# A nanobody against a SpoIIAA-like protein

The target was a SpoIIAA-like protein from Ohtaekwangia, or possibly one domain of it: MQIYLETECALFTYDENSYSIIITWKTPPLSVEFRDNVKTLLSVMEHFKTGKVVSDITNFGILHPDDQEWATSEWFKEAIKVGYSHQAIILPNDAYLQWVIEETGRPVMNTVTTAYFNNLEAAIKWIKQS

The starting nanobody, numbered sequentially rather than by an antibody scheme, was: QVQLVESGGGLVQAGDSLRLSCAASGRTSGLRSMGWFRQAPGKERERVASIRLSDDSTDYADSVKGRFTISRDNAKRTLYLQMNTLKPEDTAVYYCAARRSVLDPYWGQGTQVTVSS

Computed backbone of the complex, before any changes:
Amino acid sequence: MQIYLETECALFTYDENSYSIIITWKTPPLSVEFRDNVKTLLSVMEHFKTGKVVSDITNFGILHPDDQEWATSEWFKEAIKVGYSHQAIILPNDAYLQWVIEETGRPVMNTVTTAYFNNLEAAIKWIKQS
Amino acid sequence: QVQLVESGGGLVQAGDSLRLSCAASGRTSGLRSMGWFRQAPGKERERVASIRLSDDSTDYADSVKGRFTISRDNAKRTLYLQMNTLKPEDTAVYYCAARRSVLDPYWGQGTQVTVSS
């Protein structure tokens, strides 16, 4: 594992063993920070030539509905073009957030293979076998 | 605003059944989803079952699949949780929840379910 890039609210790590990018949200982002960091993720996927992403959202908080709509309708189209194929999501402990995250992820599950986890080790194991 | 009031909790023996009710009042139009959550002493709250109001599709925690059934009665604006084959591990405060959006959740005050061995 090597750190590739760090922003104010997120850390981007590349894991050579699983050929995956790990984005770790350190703090809840503002809308502009969210959008900027997921656009950066497109460049990181293109740089490492991988569409496998582990997202640690344990400290992310709530994604505003406008940002959810933008990500689903606009960002995901660009992500598919750069090869986005698999997302492993590490969930927060808060049950309401888990409920919302899983329910809002449903529209893209036919396009990007998606799985949910409670820890990094399980997420890495899953995405390595994908 | 939406108000949610749970009822039907109590003390029961392992193997018994209970039916929880959640009466919804106020401005209930536009709700997208409803669900049952529980919190045992010293543990994090967990989702038990949920129902999407657009198509009545349901989802259950693995620990309750096959034993619990979520349902609703639109005419009475009531959400139900039928809990069969209760186990001591099901002991918790059970909360009804509803939402229009991720930013707009409503919670009941909860009803205690205690399952003795």

All structures and binding outcomes here were computed, with no experimental measurements behind them.

1. The first substitution, p.Arg52Trp, replaced a CDR2 arginine that sat near another positive charge, the target's Arg106. Against the starting design, it likely lost on binding. The variant could not be placed reliably on the target, so no contacts explained why removing an apparent repulsion failed to help. The starting design remained the current lead.

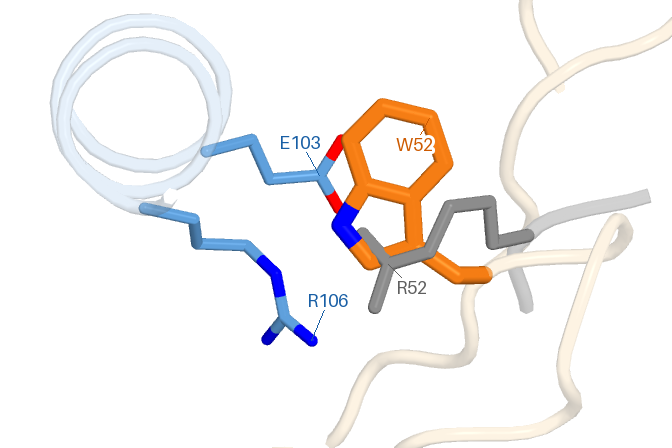
The p.Arg52Trp site, with the old side chain in gray, the new one in orange, and target residues Glu103 and Arg106 in blue. Dashes in these pictures mark polar contacts in a single prediction; only those that persist from model to model count as bonds in the text.

2. Next came p.Ser50Tyr with p.Arg52Tyr, both in CDR2, where Ser50 had touched and hydrogen-bonded to target Trp99 and Arg52 had faced target Arg106. Relative to the current lead, predicted affinity was about the same, and neither substitution was kept. Tyr50 lay against the target's Trp99 and Glu102, hydrogen-bonding to the latter, while Tyr52 met its Glu103 and Arg106. Binder Asp55 gained a salt bridge to Arg106, but Trp99 lost both the serine's hydrogen bond and its contact with binder Arg47, so gains and losses may have cancelled.

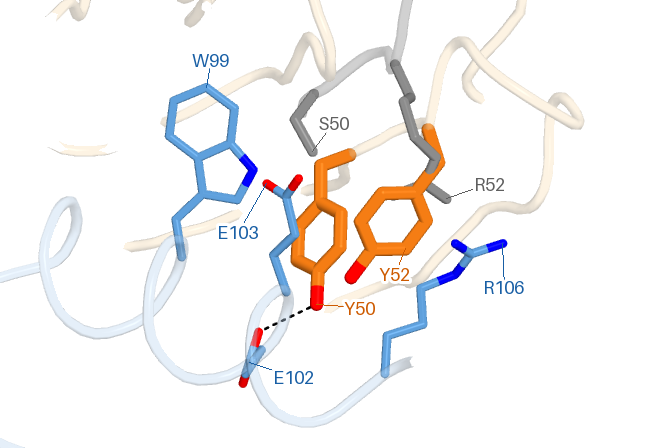
Substitutions p.Ser50Tyr and p.Arg52Tyr beside target Trp99, Glu102, Glu103 and Arg106.

3. This variant paired p.Ser50Met, at the serine bonded to target Trp99, with p.Pro105Trp, at a CDR3 proline resting on target Tyr96. According to the structural model, the pair greatly decreased binding. No dependable complex emerged. Two larger side chains may have crowded the target's aromatic rings, though neither could be blamed individually.

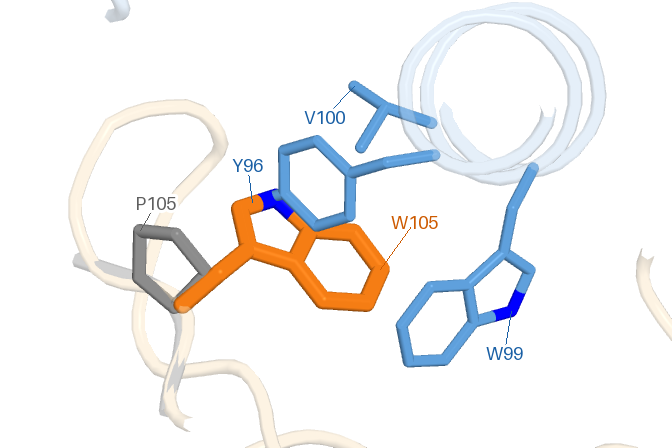
Substitution p.Pro105Trp, overlaid on the earlier design's pose, with target Tyr96, Trp99 and Val100.

4. In CDR3, p.Val102Leu lengthened a valine that touched the target's Ile62, Pro65 and Val100 and made a backbone hydrogen bond to its Tyr96. The variant was predicted to be affinity-lowering. Leucine kept that bond but traded Ile62 for target Thr104, and binder Ser50 lost its hydrogen bond to target Trp99. The extra carbon may have shifted how the nanobody sat.

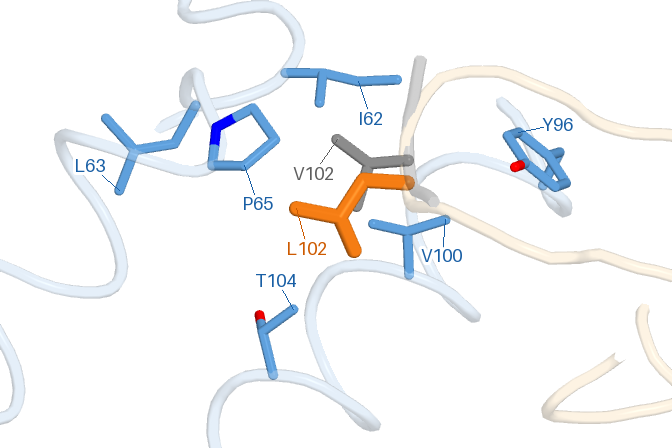
Substitution p.Val102Leu among target Ile62, Pro65, Tyr96, Val100 and Thr104.

5. Together, p.Val102Phe and p.Pro105Gln altered the valine nestled among target Ile62, Pro65 and Val100, and the proline against target Tyr96. With both, the modelled binder appeared to hold the target less tightly. Its position was uncertain, leaving excess bulk at 102 and loss of the rigid proline as possible causes.

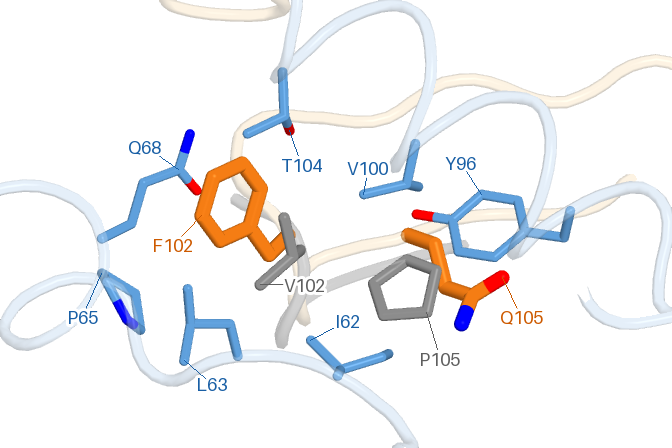
Substitutions p.Val102Phe and p.Pro105Gln with target Ile62, Pro65, Tyr96 and Val100.

6. The pair p.Gly35Gln and p.Arg52Lys changed a CDR1 glycine that grazed target Trp99 and the arginine near target Arg106. On this prediction, binding would be much weaker. No trustworthy arrangement was found. Lysine preserved the positive charge, while glutamine added a side chain where there may have been no room, but their effects could not be separated.

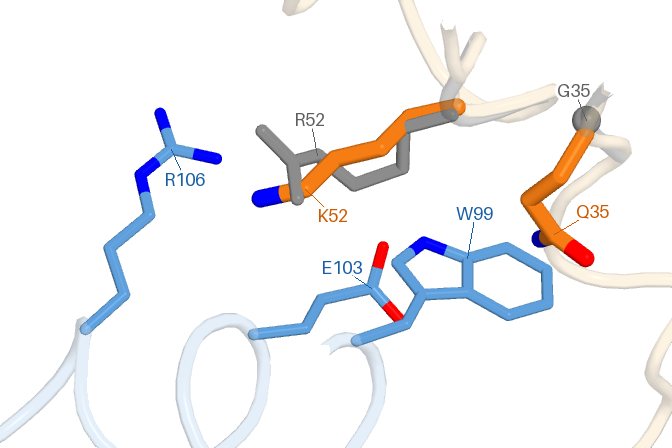
Substitutions p.Gly35Gln and p.Arg52Lys, overlaid on the earlier design's pose, with target Trp99, Glu103 and Arg106.

7. On its own, p.Arg52Phe put a neutral ring in place of the charge near target Arg106. It likely tied with the current lead on binding and was not kept. Phe52 only brushed target Glu103. The binder's Ala97 and Arg99 picked up contacts with target Trp99 and Val100, respectively, but losing the hydrogen bond from binder Ser50 to Trp99 may have offset any benefit.

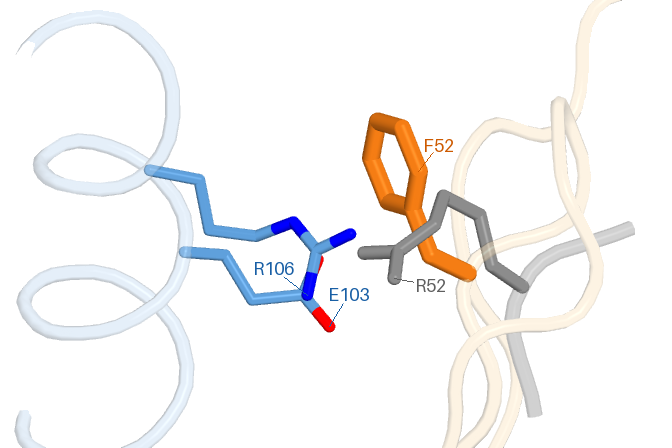
Substitution p.Arg52Phe near target Glu103 and Arg106.

8. Another variant combined p.Ser33Asp with p.Arg52Tyr. Ser33, in CDR1, had touched target Trp99 and hydrogen-bonded to target Glu103, while Arg52 had neighboured target Arg106. Computed affinity fell sharply relative to the current lead. There was no reliable structure to inspect, but repulsion between the new aspartate and Glu103 was a plausible contributor.

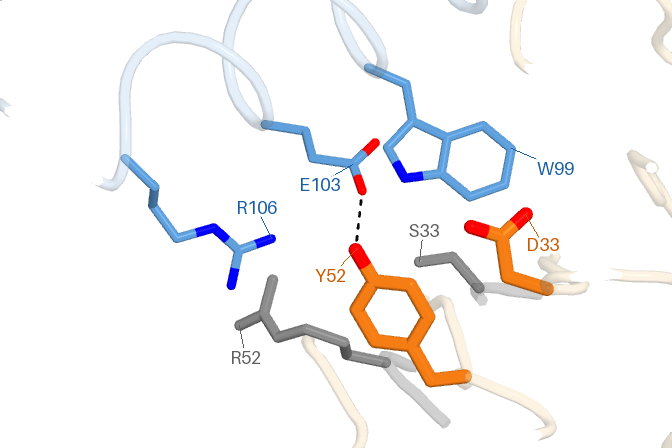
Substitutions p.Ser33Asp and p.Arg52Tyr with target Trp99, Glu103 and Arg106.

9. The substitutions p.Met34Ser and p.Arg52Asn replaced a CDR1 methionine in marginal contact with target Trp99 and the arginine beside target Arg106. In the structural model they increased binding, and this variant became the current lead. Ser34 and Asn52 only skimmed the target's Trp99 and Glu103, respectively, but binder Asp59 gained a salt bridge to Arg106. A smaller, neutral residue at 52 may have allowed that pairing, although the change at 34 could also have mattered.

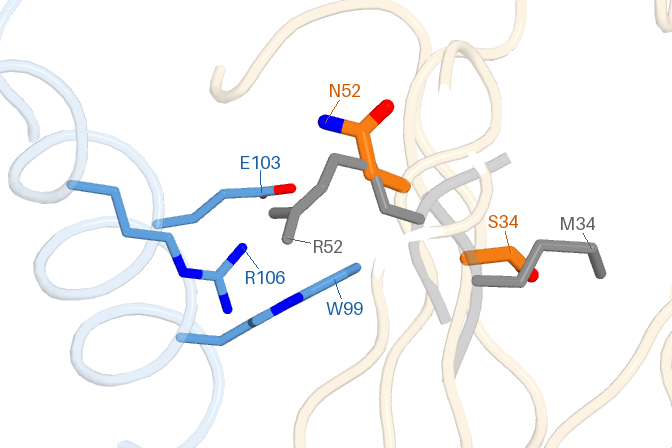
Substitutions p.Met34Ser and p.Arg52Asn with target Trp99, Glu103 and Arg106.

10. On that new background, p.Leu103Thr shortened a CDR3 leucine lying against target Ile62 and Pro65. The prediction classed it as affinity-lowering. Threonine retained just a glancing contact with Ile62. Although binder Arg99 gained contact with target Val100, the smaller, more polar residue probably left the hydrophobic patch poorly covered.

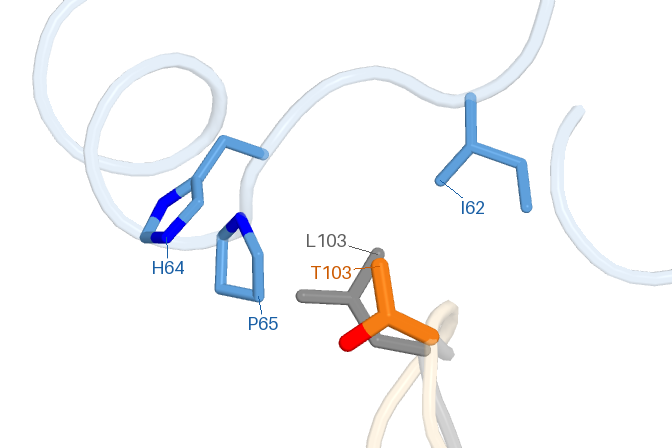
Substitution p.Leu103Thr beside target Ile62, His64 and Pro65.

11. With p.Pro105Phe, an aromatic ring replaced the proline on target Tyr96. The binder appeared, in the model, to bind far less tightly. Phe105 still touched Tyr96, and binder Arg99 added a contact with target Val100, so the contacts did not explain the drop. Proline's restricted backbone may have helped to shape CDR3.

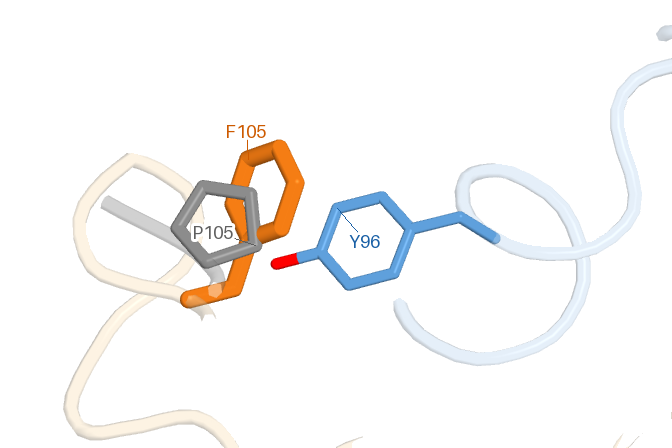
Substitution p.Pro105Phe next to target Tyr96.

12. The substitution p.Leu103Arg brought a charge to the position covering target Ile62 and Pro65. Binding was expected to be weaker. Arginine made only faint contact with the target's Ile62 and Tyr96. As with threonine, the likely cost was the loss of leucine's nonpolar packing.

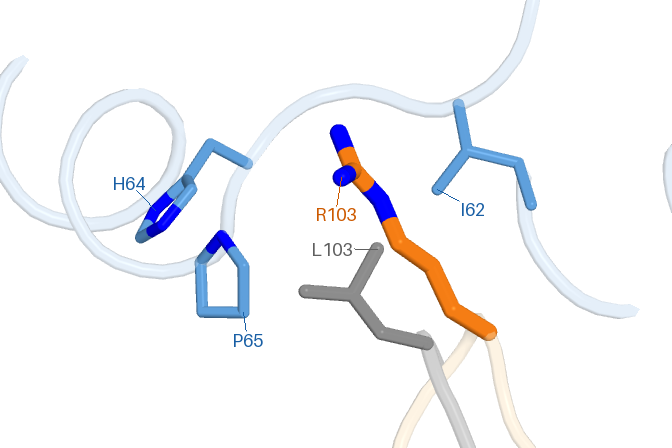
Substitution p.Leu103Arg beside target Ile62, His64 and Pro65.

13. In CDR3, p.Arg99Tyr replaced an arginine that lay against the target's Tyr96 and Trp99 and formed a salt bridge with its Glu103. The variant likely won on binding and became the current lead, retaining Ser34 and Asn52. Tyr99 kept both aromatic contacts and added target Val100. A ring seemed to suit this hydrophobic helix face well enough to outweigh losing both the salt bridge and binder Val102's contact with target Ile62.

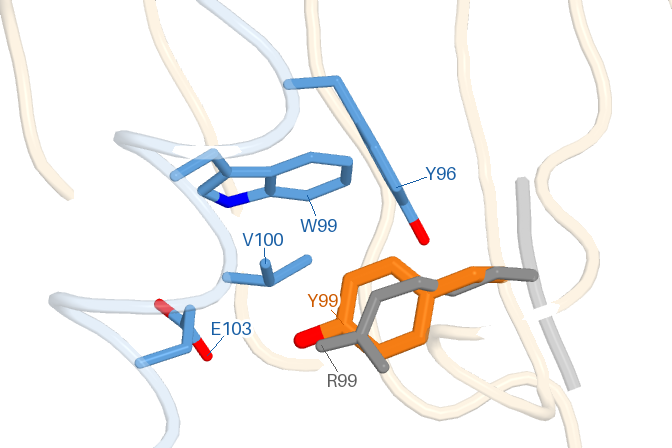
Substitution p.Arg99Tyr among target Tyr96, Trp99, Val100 and Glu103.

14. Next, p.Val102Arg changed the valine that now touched target Pro65 and Val100 and bonded through its backbone to target Tyr96. Predicted affinity was lowered relative to the current lead. Arginine kept the backbone bond and Val100, reached the target's Ile62 and Leu63, and hydrogen-bonded to its Thr104, but gave up Pro65. Binder Tyr99 also gained a hydrogen bond to target Glu103. The added contacts did not account for the result; perhaps a long, charged chain fitted poorly where compact valine had sat.

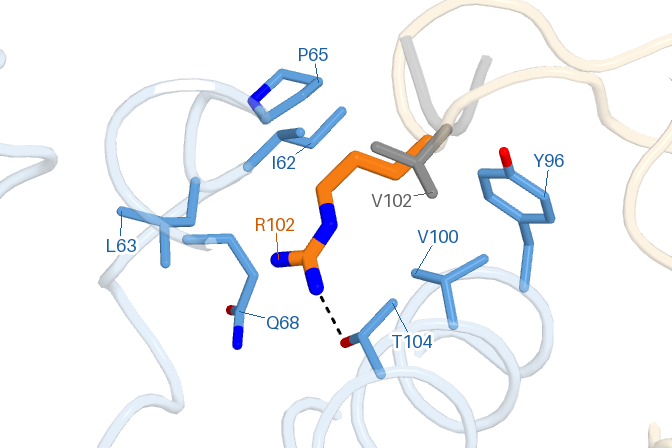
Substitution p.Val102Arg among target Ile62, Leu63, Pro65, Tyr96, Val100 and Thr104.

15. The substitution p.Ser33Thr added a methyl group to the serine resting against target Trp99. According to the model, it decreased binding substantially. Thr33 still touched Trp99 and binder Val102 regained target Ile62, but the binder's framework Arg47 lost a salt bridge to target Glu102. Branching beside the tryptophan may have nudged the interface out of alignment.

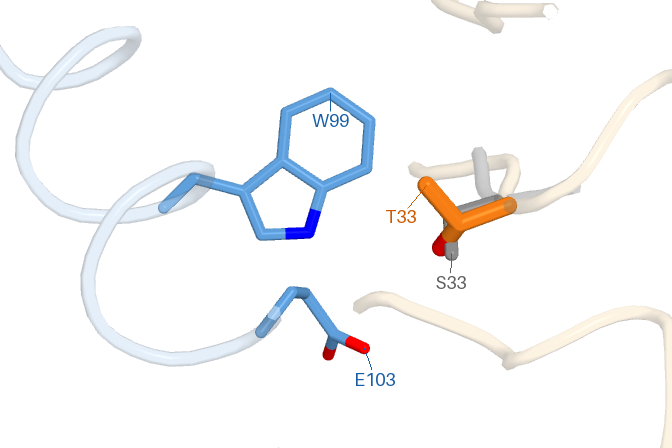
Substitution p.Ser33Thr near target Trp99 and Glu103.

16. Tried alone, p.Ser50Tyr replaced the serine that touched and hydrogen-bonded to target Trp99. It was computed to be strongly affinity-lowering. No convincing binding geometry emerged. Tyrosine had been tolerated alongside Tyr52 in the starting background, so room for its ring may have depended on the surrounding residues.

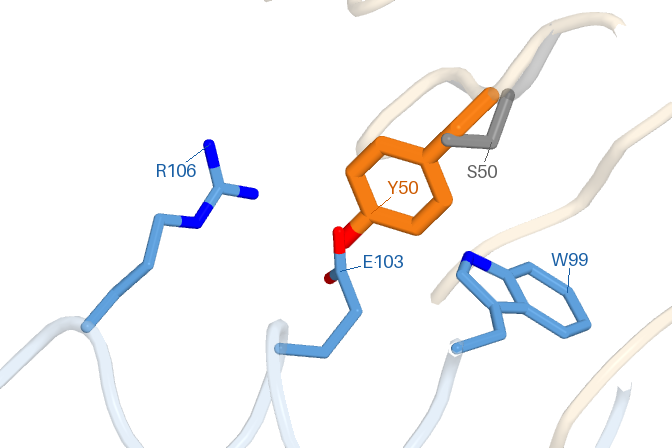
Substitution p.Ser50Tyr, overlaid on the earlier design's pose, with target Trp99, Glu103 and Arg106.

17. With p.Tyr99Phe, the binder ring contacting target Tyr96, Trp99 and Val100 shed its hydroxyl. The modelled nanobody appeared to bind less tightly. Phe99 exchanged Tyr96 for target Glu103. The binder's Ser33 and Asn52 gained hydrogen bonds, but its Ser50 lost the one to Trp99 and its Leu103 left target Ile62. The hydroxyl may have helped orient the ring, even without a hydrogen bond to the target in the current lead.

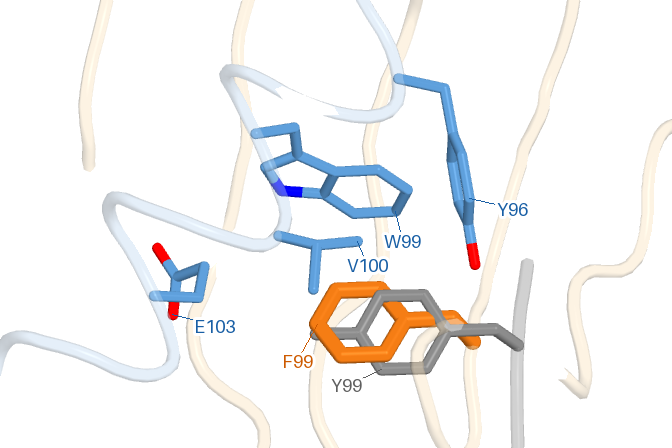
Substitution p.Tyr99Phe among target Tyr96, Trp99, Val100 and Glu103.

18. The substitution p.Pro105Phe returned, now with binder Tyr99 present, again replacing the proline against target Tyr96. On this prediction, it would make binding much weaker. This time the complex could not be modelled with confidence, and the repeated result was consistent with a structural role for proline.

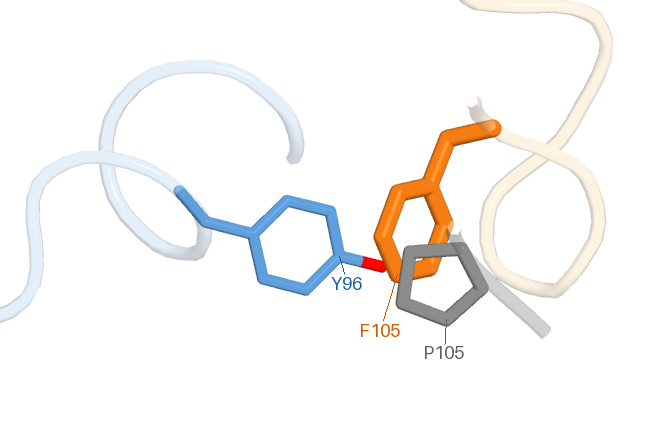
Substitution p.Pro105Phe shown with target Tyr96.

The best design overall was variant 13, carrying p.Met34Ser, p.Arg52Asn and p.Arg99Tyr. Its predicted binding was far better than that of the starting nanobody, though confidence in its interface was only moderate. Its sequence was: QVQLVESGGGLVQAGDSLRLSCAASGRTSGLRSSGWFRQAPGKERERVASINLSDDSTDYADSVKGRFTISRDNAKRTLYLQMNTLKPEDTAVYYCAAYRSVLDPYWGQGTQVTVSS

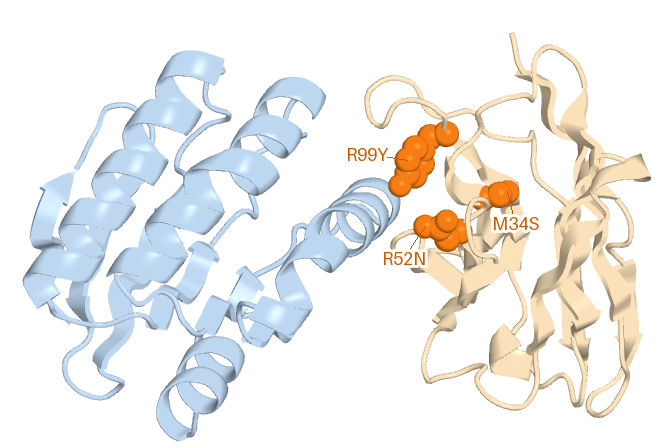
The whole final complex, with the target in pale blue, the binder in pale orange, and side chains that differ from the start as orange spheres.

The predictions favored a binder that closely surrounded the target's helical Tyr96 and Trp99. On the binder, Ser33, Phe37, Arg47 and Ser50 gathered around the tryptophan, Pro105 and Trp107 met the tyrosine, and Tyr99 spanned both, doing better than arginine or phenylalanine. Compact Val102, with its backbone bond to target Tyr96, and hydrophobic Leu103 together covered the target's Ile62, Pro65 and Val100. At the polar edge, binder Arg47 paired with target Glu102 and binder Ser57 hydrogen-bonded to target Arg106.

The models also preferred small serines at binder positions 33 and 50, proline at 105, and Asn52 together with Ser34, a pair whose contributions were never separated. They disfavored larger residues at 102, polar or charged ones at 103, aromatic rings at 105 and even an extra methyl group at 33. Against this target, preserving the close fit around Tyr96 and Trp99 seemed to matter more than adding contacts.